Q: A lysine sits among leucines and prolines at this site on the Actinidia Surfeit locus protein. How does the starting nanobody meet it?

Target: MGKKGVKGGGATNDKEGKNLLGQPSFKELENGRFKCVEMGHEVPYHAKDLYANPKHCRLGLIDAAVARNQPPLNMFLPNPLSSSKLICKLTGDTVNKSEEHIWKHINGKTFLQYVREKGS

Nanobody: EVQLVESGGGQVETGGSLRLSCQASGSISRLDDMAWFRQRPGKEREFVATINIRSGLTTYGSSVKGRFTISRDNAKSTVYLQMNSLKPEDTAVYYCYAYRGYDQSWGQGTQVTVSS

Predicted starting complex, target first:
């Protein structure tokens, strides 16, 4: 039961937002190394999976999405006072900068009610 | 890089009003957002209000919603914060903030003091 417990979000959503932004994108370089498109780091082929999983990569993907105004992160400002937090442009709430907290916020009743009220 | 200068701070009685201005060194039409933050005595800076420059969408922190209004005047490259029904807990240094992609700028801050 728990293994199939897809009760909210679509079948393709990661569960509770842990992989909301997916994997970083890579460009293969002429020297056989790979460059992360979102953050600019170069890694050898064998390190791509190790690069993608650590918290610092997940935070970097969030920062890149916010800076690029990429949905759903287009609804957030960086919190200039705390690198660990974002400000929701719709509700004014401070949200922890993690994919799980972002997912919970944008699927929350408060956020969804603001979407209806601001009409857009 | 945009430079920001706040003005309009001062002392006011509880229940009073004050209007802050933030003038940018260039056109604000190319910014994504401008915002106000504040730092109350002994506290960390906190979000007050933001305005999306293109759409005009405004958002407020819960402690100021209904009392404060952020607005913009593109011709003057200025963003305003109209503060009504001021309370002693609104006493703070108010900072203007501008954001575009990876670039961000802060003003130097303006003091607002609300007396009982």
């Amino acid at each position: 039961m728990g293994k199939k417990g897809v009760k909210g979000g679509g079948a393709t959503n990661d569960k509770e937002g842990k992989n909301l932004l997916g994997q970083p994108s890579f460009k293969e370089l002429e020297n056989g190394r790979f460059k992360c498109v979102e953050m600019g780091h170069e890694v050898p082929y064998h390190a791509k999976d190790l690069y993608a999983n650590p918290k610092h990569c997940r935070l970097g993907l969030i920062d890149a999405a916010v800076a690029r105004n990429q949905p759903p992160l287009n609804m957030f400002l960086p919190n200039p006072l705390s690198s660990s937090k974002l400000i929701c442009k719709l509700t004014g709430d401070t949200v922890n900068k993690s994919e799980e907290h972002i997912w919970k916020h944008i699927n929350g009743k408060t956020f969804l009610q603001y979407v209806r009220e601001k009409g857009s | 890089e945009v430079q920001l200068v706040e003005s309009g701070g001062g002392q006011v009685e509880t229940g009073g009003s004050l209007r802050l201005s933030c003038q940018a060194s260039g056109s604000i039409s190319r910014l994504d957002d401008m915002a106000w933050f504040r730092q109350r005595p002994g506290k960390e800076r906190e979000f007050v209000a933001t305005i999306n420059i293109r759409s005009g969408l405004t958002t407020y922190g819960s402690s100021v919603k209904g009392r404060f209004t952020i607005s913009r005047d593109n011709a003057k490259s200025t963003v305003y914060l109209q503060m009504n029904s001021l309370k002693p807990e609104d006493t703070a240094v108010y900072y203007c903030y501008a954001y575009r992609g990876y670039d961000q700028s802060w003003g130097q801050g303006t003091q607002v003091t609300v007396s009982s």

A: All structures and binding effects here are computed, not measured. With each chain numbered sequentially, that lysine is target Lys89, which forms a salt bridge with binder Asp33. The nanobody's framework covers target Pro80, Leu81 and Ile87. Each mutant is compared with the reference, the best binder so far, and only an improvement replaces it.

Q: What does D33Y do in CDR1?

A: Besides pairing with target Lys89, Asp33 rests on target Leu77. The edit is a predicted loss. No reliable pose emerges, plausibly because the charge pair is gone.

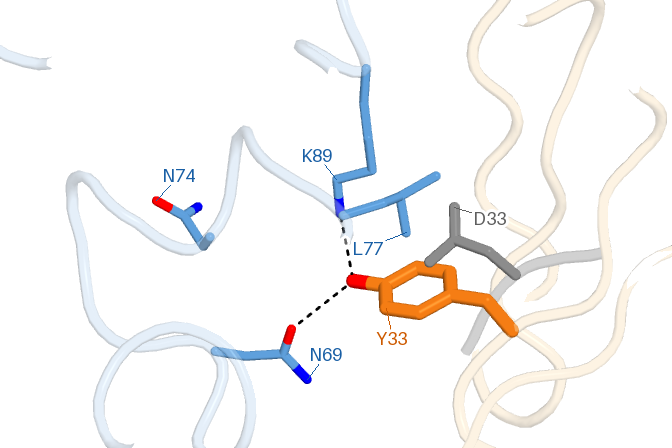
D33Y near target Leu77 and Lys89, with the old side chain gray, the new orange and target residues blue. In every panel, a dashed line is a polar contact in that particular model; the discussion ignores those that don't recur across predictions.

Q: And Y99R, in CDR3?

A: Tyr99 hydrogen-bonds to the target's Val66 backbone and lies against Leu77 and Pro78. Predicted affinity increases, making this the reference. Arg99 keeps Pro78, and both it and binder Asp32 hydrogen-bond to target Asn69, which probably outweighs placing a positive charge near Lys89.

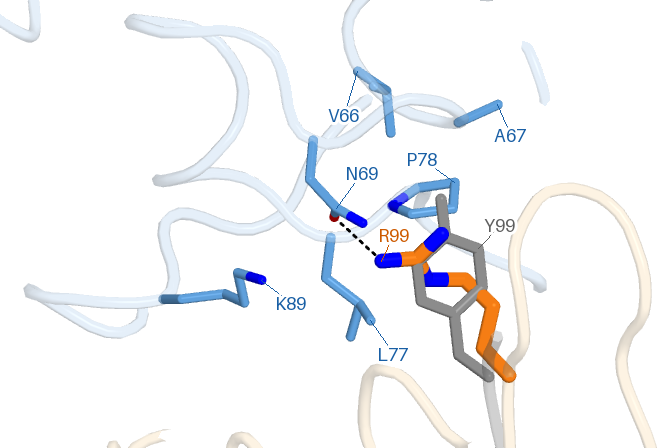
Y99R with target Val66, Asn69, Pro78 and Lys89.

Q: What about G101I?

A: Gly101, in CDR3, only grazes target Ala67. Isoleucine is predicted to be very damaging. The binder has no dependable placement; perhaps the loop cannot accommodate branching so near its backbone.

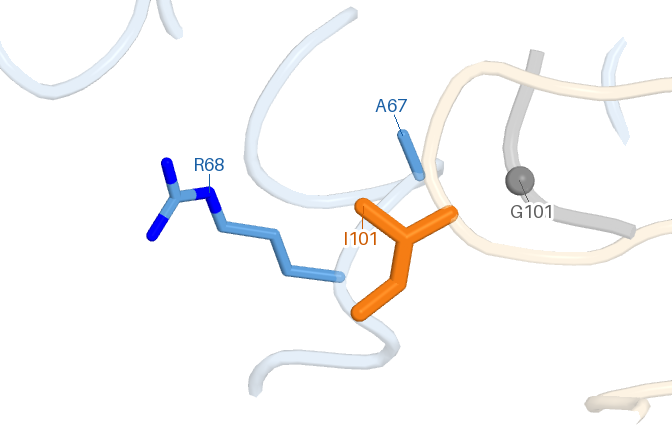
G101I beside target Ala67 and Arg68.

Q: How does Y97E fare?

A: Tyr97, in CDR3, lies against target Leu77 and Pro80. The mutant is far less likely to bind, by the model. Its pose is uncertain, and a carboxylate probably suits this nonpolar patch poorly.

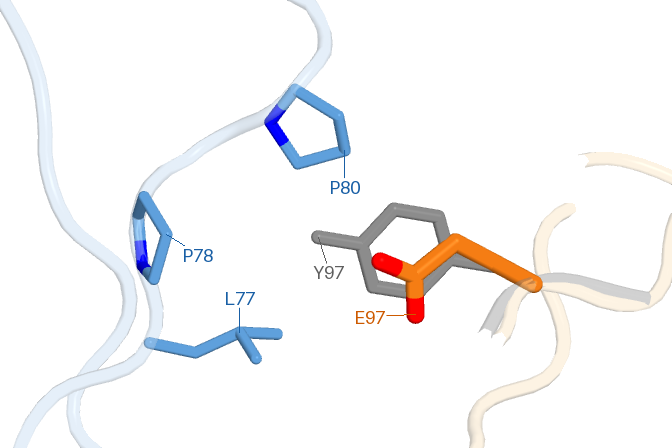
Y97E laid onto the earlier design's pose, with target Leu77, Pro78 and Pro80.

Q: What happens with G101W?

A: The glycine just brushes target Ala67, and tryptophan is predicted to be tolerated, leaving the reference unchanged. Trp101 meets target Arg68, binder Arg99 bonds to the Ala67 backbone, and binder Tyr102 reaches target Ala64, all without net benefit. Size alone therefore seems not to explain isoleucine's result.

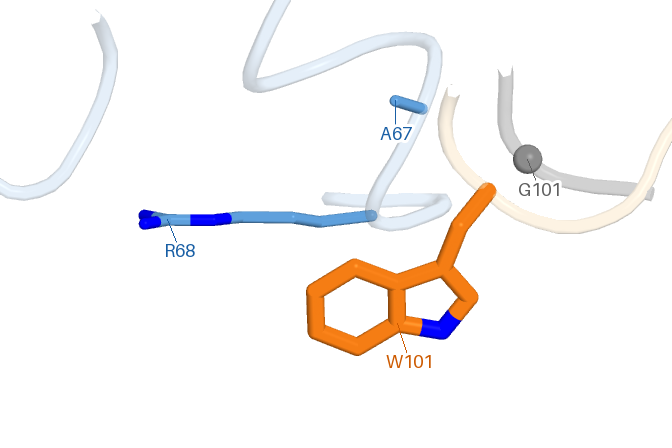
G101W beside target Ala67 and Arg68.

Q: And L57N, in CDR2?

A: Leu57 leans on target Lys118. Predicted affinity stays about level, so leucine remains. Asn57 makes no lasting target contact, suggesting the old one contributes little.

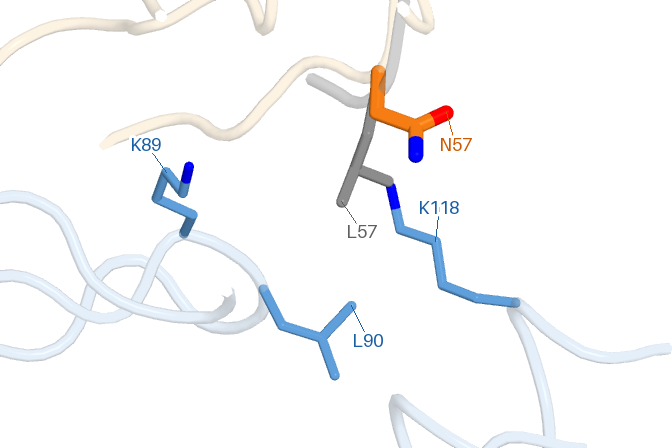
L57N with target Lys89, Leu90 and Lys118.

Q: What does Y102P do?

A: Tyr102, in CDR3, touches target Ala67. The edit is predicted to be harmless, though it is not kept. Proline touches the same alanine, so an aromatic ring appears unnecessary.

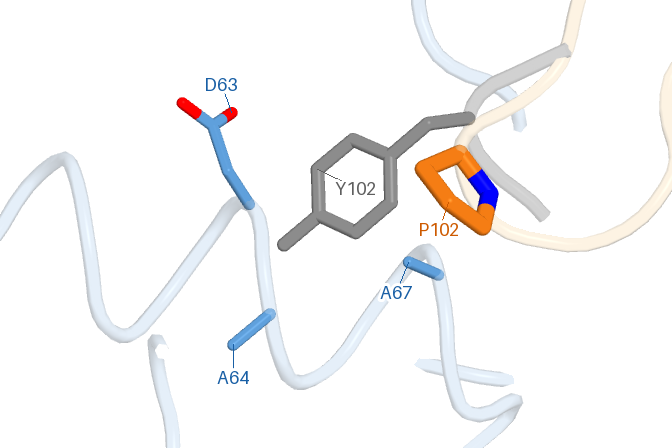
Y102P near target Asp63, Ala64 and Ala67.

Q: How about N52Y?

A: Asn52, in CDR2, scarcely reaches target Lys89. Tyrosine brings a large predicted loss. No convincing pose results, possibly because the ring crowds the space beside the lysine.

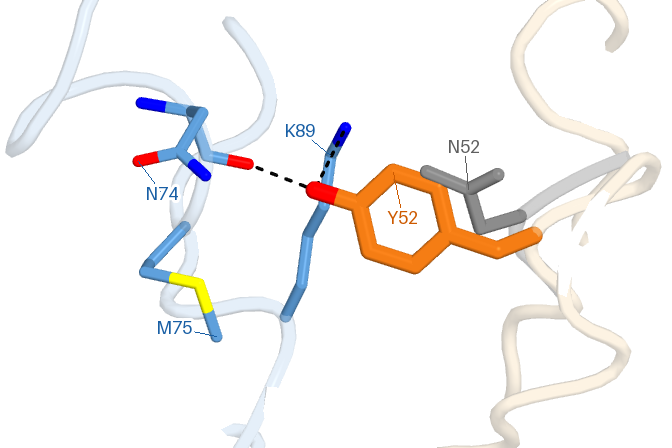
N52Y with target Asn74, Met75 and Lys89.

Q: And Y102L?

A: This replaces the tyrosine resting on target Ala67, and predicted affinity decreases. The pose is unreliable, and the contacts do not explain why leucine fares worse than proline.

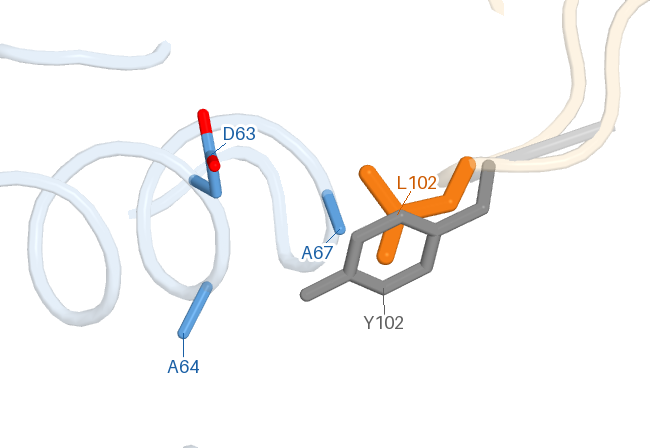
Y102L near target Asp63, Ala64 and Ala67.

Q: What comes of T59S?

A: Thr59, in CDR2, hydrogen-bonds to the target's Lys89 backbone and sits against Lys89, Leu90 and Thr91. Serine is predicted to be advantageous and joins Y99R in the reference. It keeps the bond but leaves Thr91, while binder Asp33 settles against Lys89 and binder Leu57 against Leu90. Dropping a methyl group may allow a closer fit.

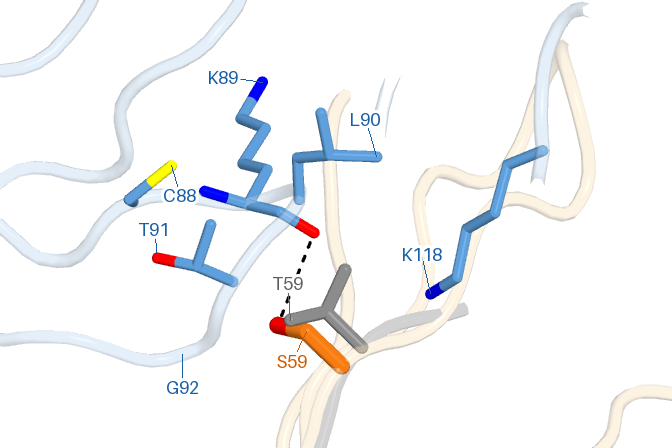
T59S beside target Lys89, Leu90 and Thr91.

Q: What about D33V?

A: Asp33 now lies against target Leu77 and Lys89, with its salt bridge intact. Valine is predicted to be very harmful. There is no trustworthy pose, and nonpolar packing by valine presumably cannot replace the charge pair.

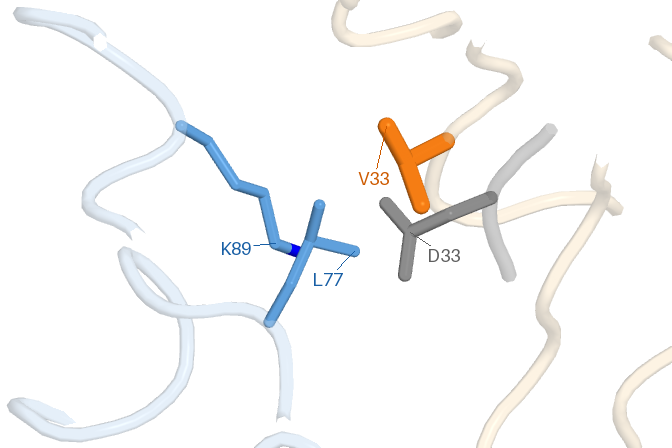
D33V with target Leu77 and Lys89.

Q: How does Y97E fare on this reference?

A: Here Tyr97 touches target Pro80. Predicted affinity again decreases sharply. The pose is unresolved, consistent with proline favoring an aromatic face over a charge.

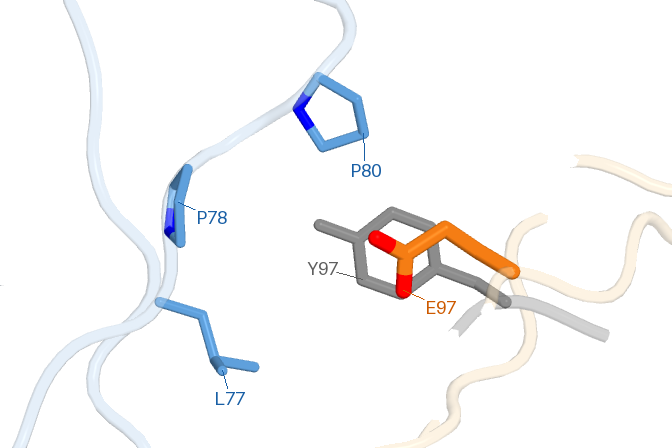
Y97E near target Leu77, Pro78 and Pro80.

Q: And D33E?

A: Asp33 contacts target Leu77 and pairs with Lys89. Lengthening it gives a large predicted loss. Glu33 retains those interactions, and new contacts form elsewhere, but binder Phe37 loses target Leu81, and binder Leu57 and Ser59 lose target Leu90. The extra methylene may preserve the salt bridge at the expense of surrounding packing.

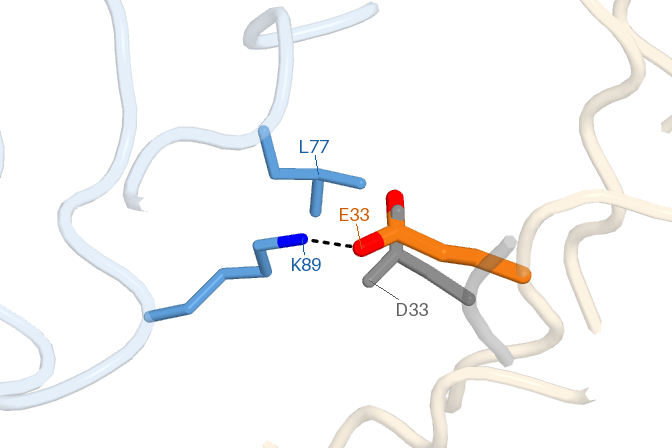
D33E with target Leu77 and Lys89.

Q: What does R99K do?

A: Arg99 bonds to target Asn69 and touches Pro78, close to Lys89. By the model, the mutant is less likely to bind. Lys99 bonds to Asn69 and the target's Val66 backbone, but the pose shifts. Despite some new packing, binder Phe37, Leu57 and Lys65 part from target Leu81, Leu90 and Tyr114 respectively, which may account for the loss.

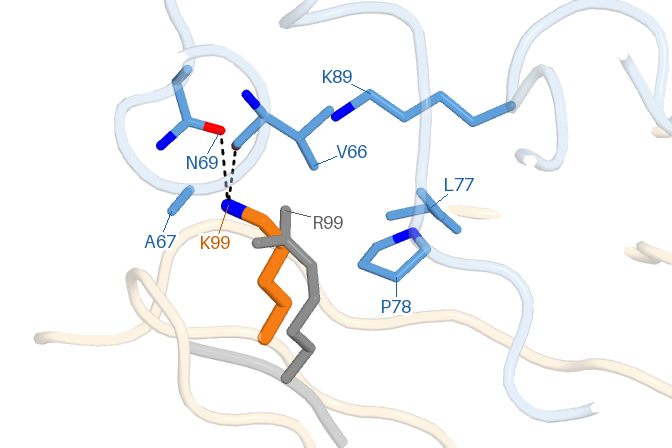
R99K near target Val66, Asn69 and Pro78.

Q: How about D33Q?

A: The edit removes the aspartate lying against target Leu77 and salt-bridged to Lys89. It is predicted to be severely damaging. No clear pose emerges, suggesting a neutral amide cannot stand in for the acid.

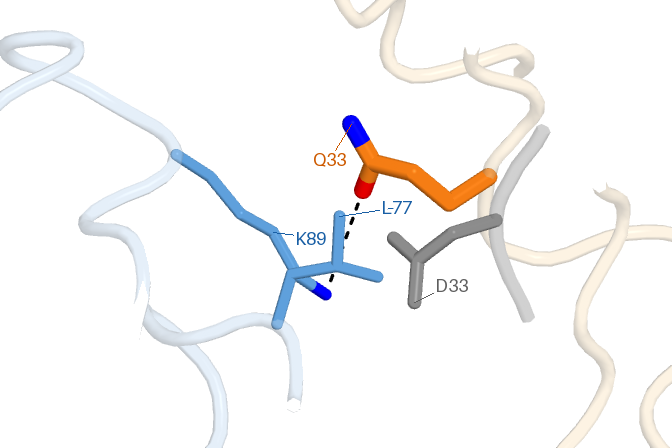
D33Q with target Leu77 and Lys89.

Q: And N52D?

A: Asn52 has only glancing contact with target Lys89. Aspartate is a predicted gain and enters the reference. It presses against Lys89 and forms its own salt bridge, adding charge without bulk. That apparently outweighs lost contacts, including binder Arg99's bond to target Asn69 and binder Leu57's packing with target Lys118.

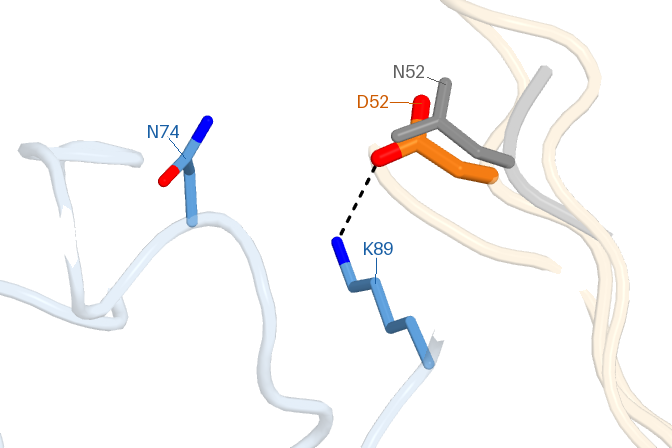
N52D beside target Asn74 and Lys89.

Q: What does D33Y do with Asp52 present?

A: Asp33 still touches target Leu77 and pairs with Lys89. The edit is predicted to be harmful. Tyr33 keeps Leu77 and bonds to the target's Pro78 backbone, but the salt bridge from this position disappears, as does binder Asp32's bond to target Asn69. Asp52 may help hold a pose without replacing Asp33.

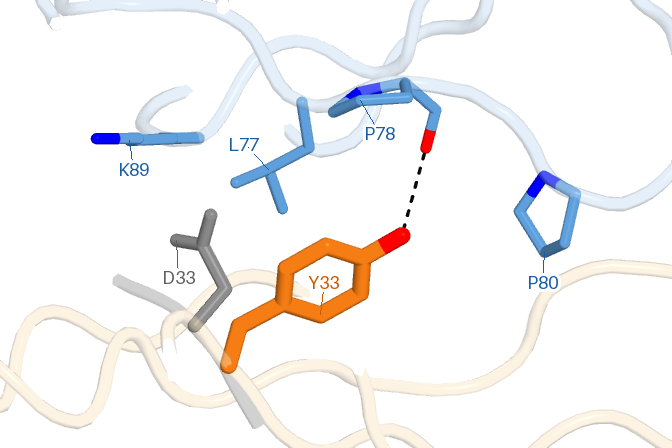
D33Y with target Leu77, Pro78 and Lys89.

Q: What happens with S59R?

A: Ser59 hydrogen-bonds to the target backbone at Cys88 and Lys89 and nestles against Lys89 and Leu90. Predicted affinity decreases steeply. Arginine keeps the packing but neither bond, and binder Phe37 loses target Leu81. Although binder Arg99 gains hydrogen bonds, a small hydroxyl side chain seems much better suited to this stretch of backbone.

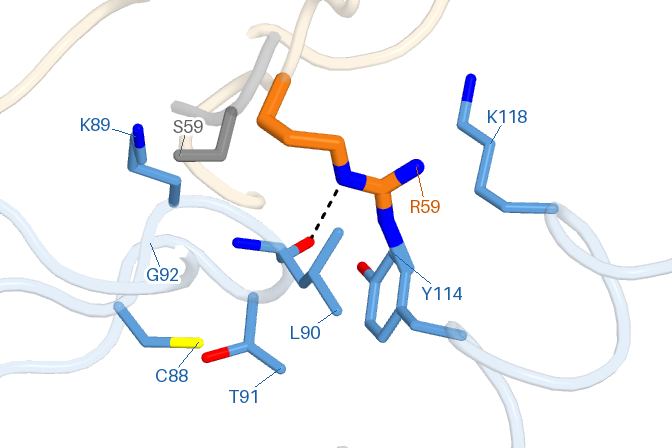
S59R beside target Cys88, Lys89 and Leu90.

Q: Which design comes out best?

A: The one carrying N52D/T59S/Y99R, which has a confidently modelled interface and is predicted to be far more likely to bind than the start.

Its sequence: EVQLVESGGGQVETGGSLRLSCQASGSISRLDDMAWFRQRPGKEREFVATIDIRSGLTSYGSSVKGRFTISRDNAKSTVYLQMNSLKPEDTAVYYCYARRGYDQSWGQGTQVTVSS

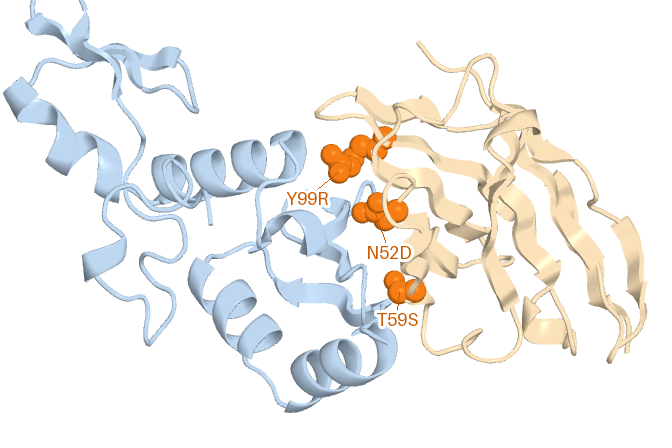
The final complex, target pale blue and binder pale orange, with side chains that differ from the start as orange spheres.

Q: What does this target want from a binder?

A: The predictions favor short acids at binder positions 33 and 52, both paired with target Lys89, and serine at 59 to bond with the neighboring target backbone. They prefer arginine at 99, against target Pro78, over tyrosine or lysine. Binder Tyr97 covers target Pro80, and framework Phe37, Arg45, Phe47 and Trp106 cover the patch of target Pro80, Leu81 and Ile87, though no mutant tests those framework residues.

On the binder, the predictions argue against replacing Asp33, even with glutamate, against glutamate at 97, and against bulk at 52 or 59. Positions 57, 101 and 102 accept some changes without predicted benefit, but isoleucine at 101 and leucine at 102 are disfavored.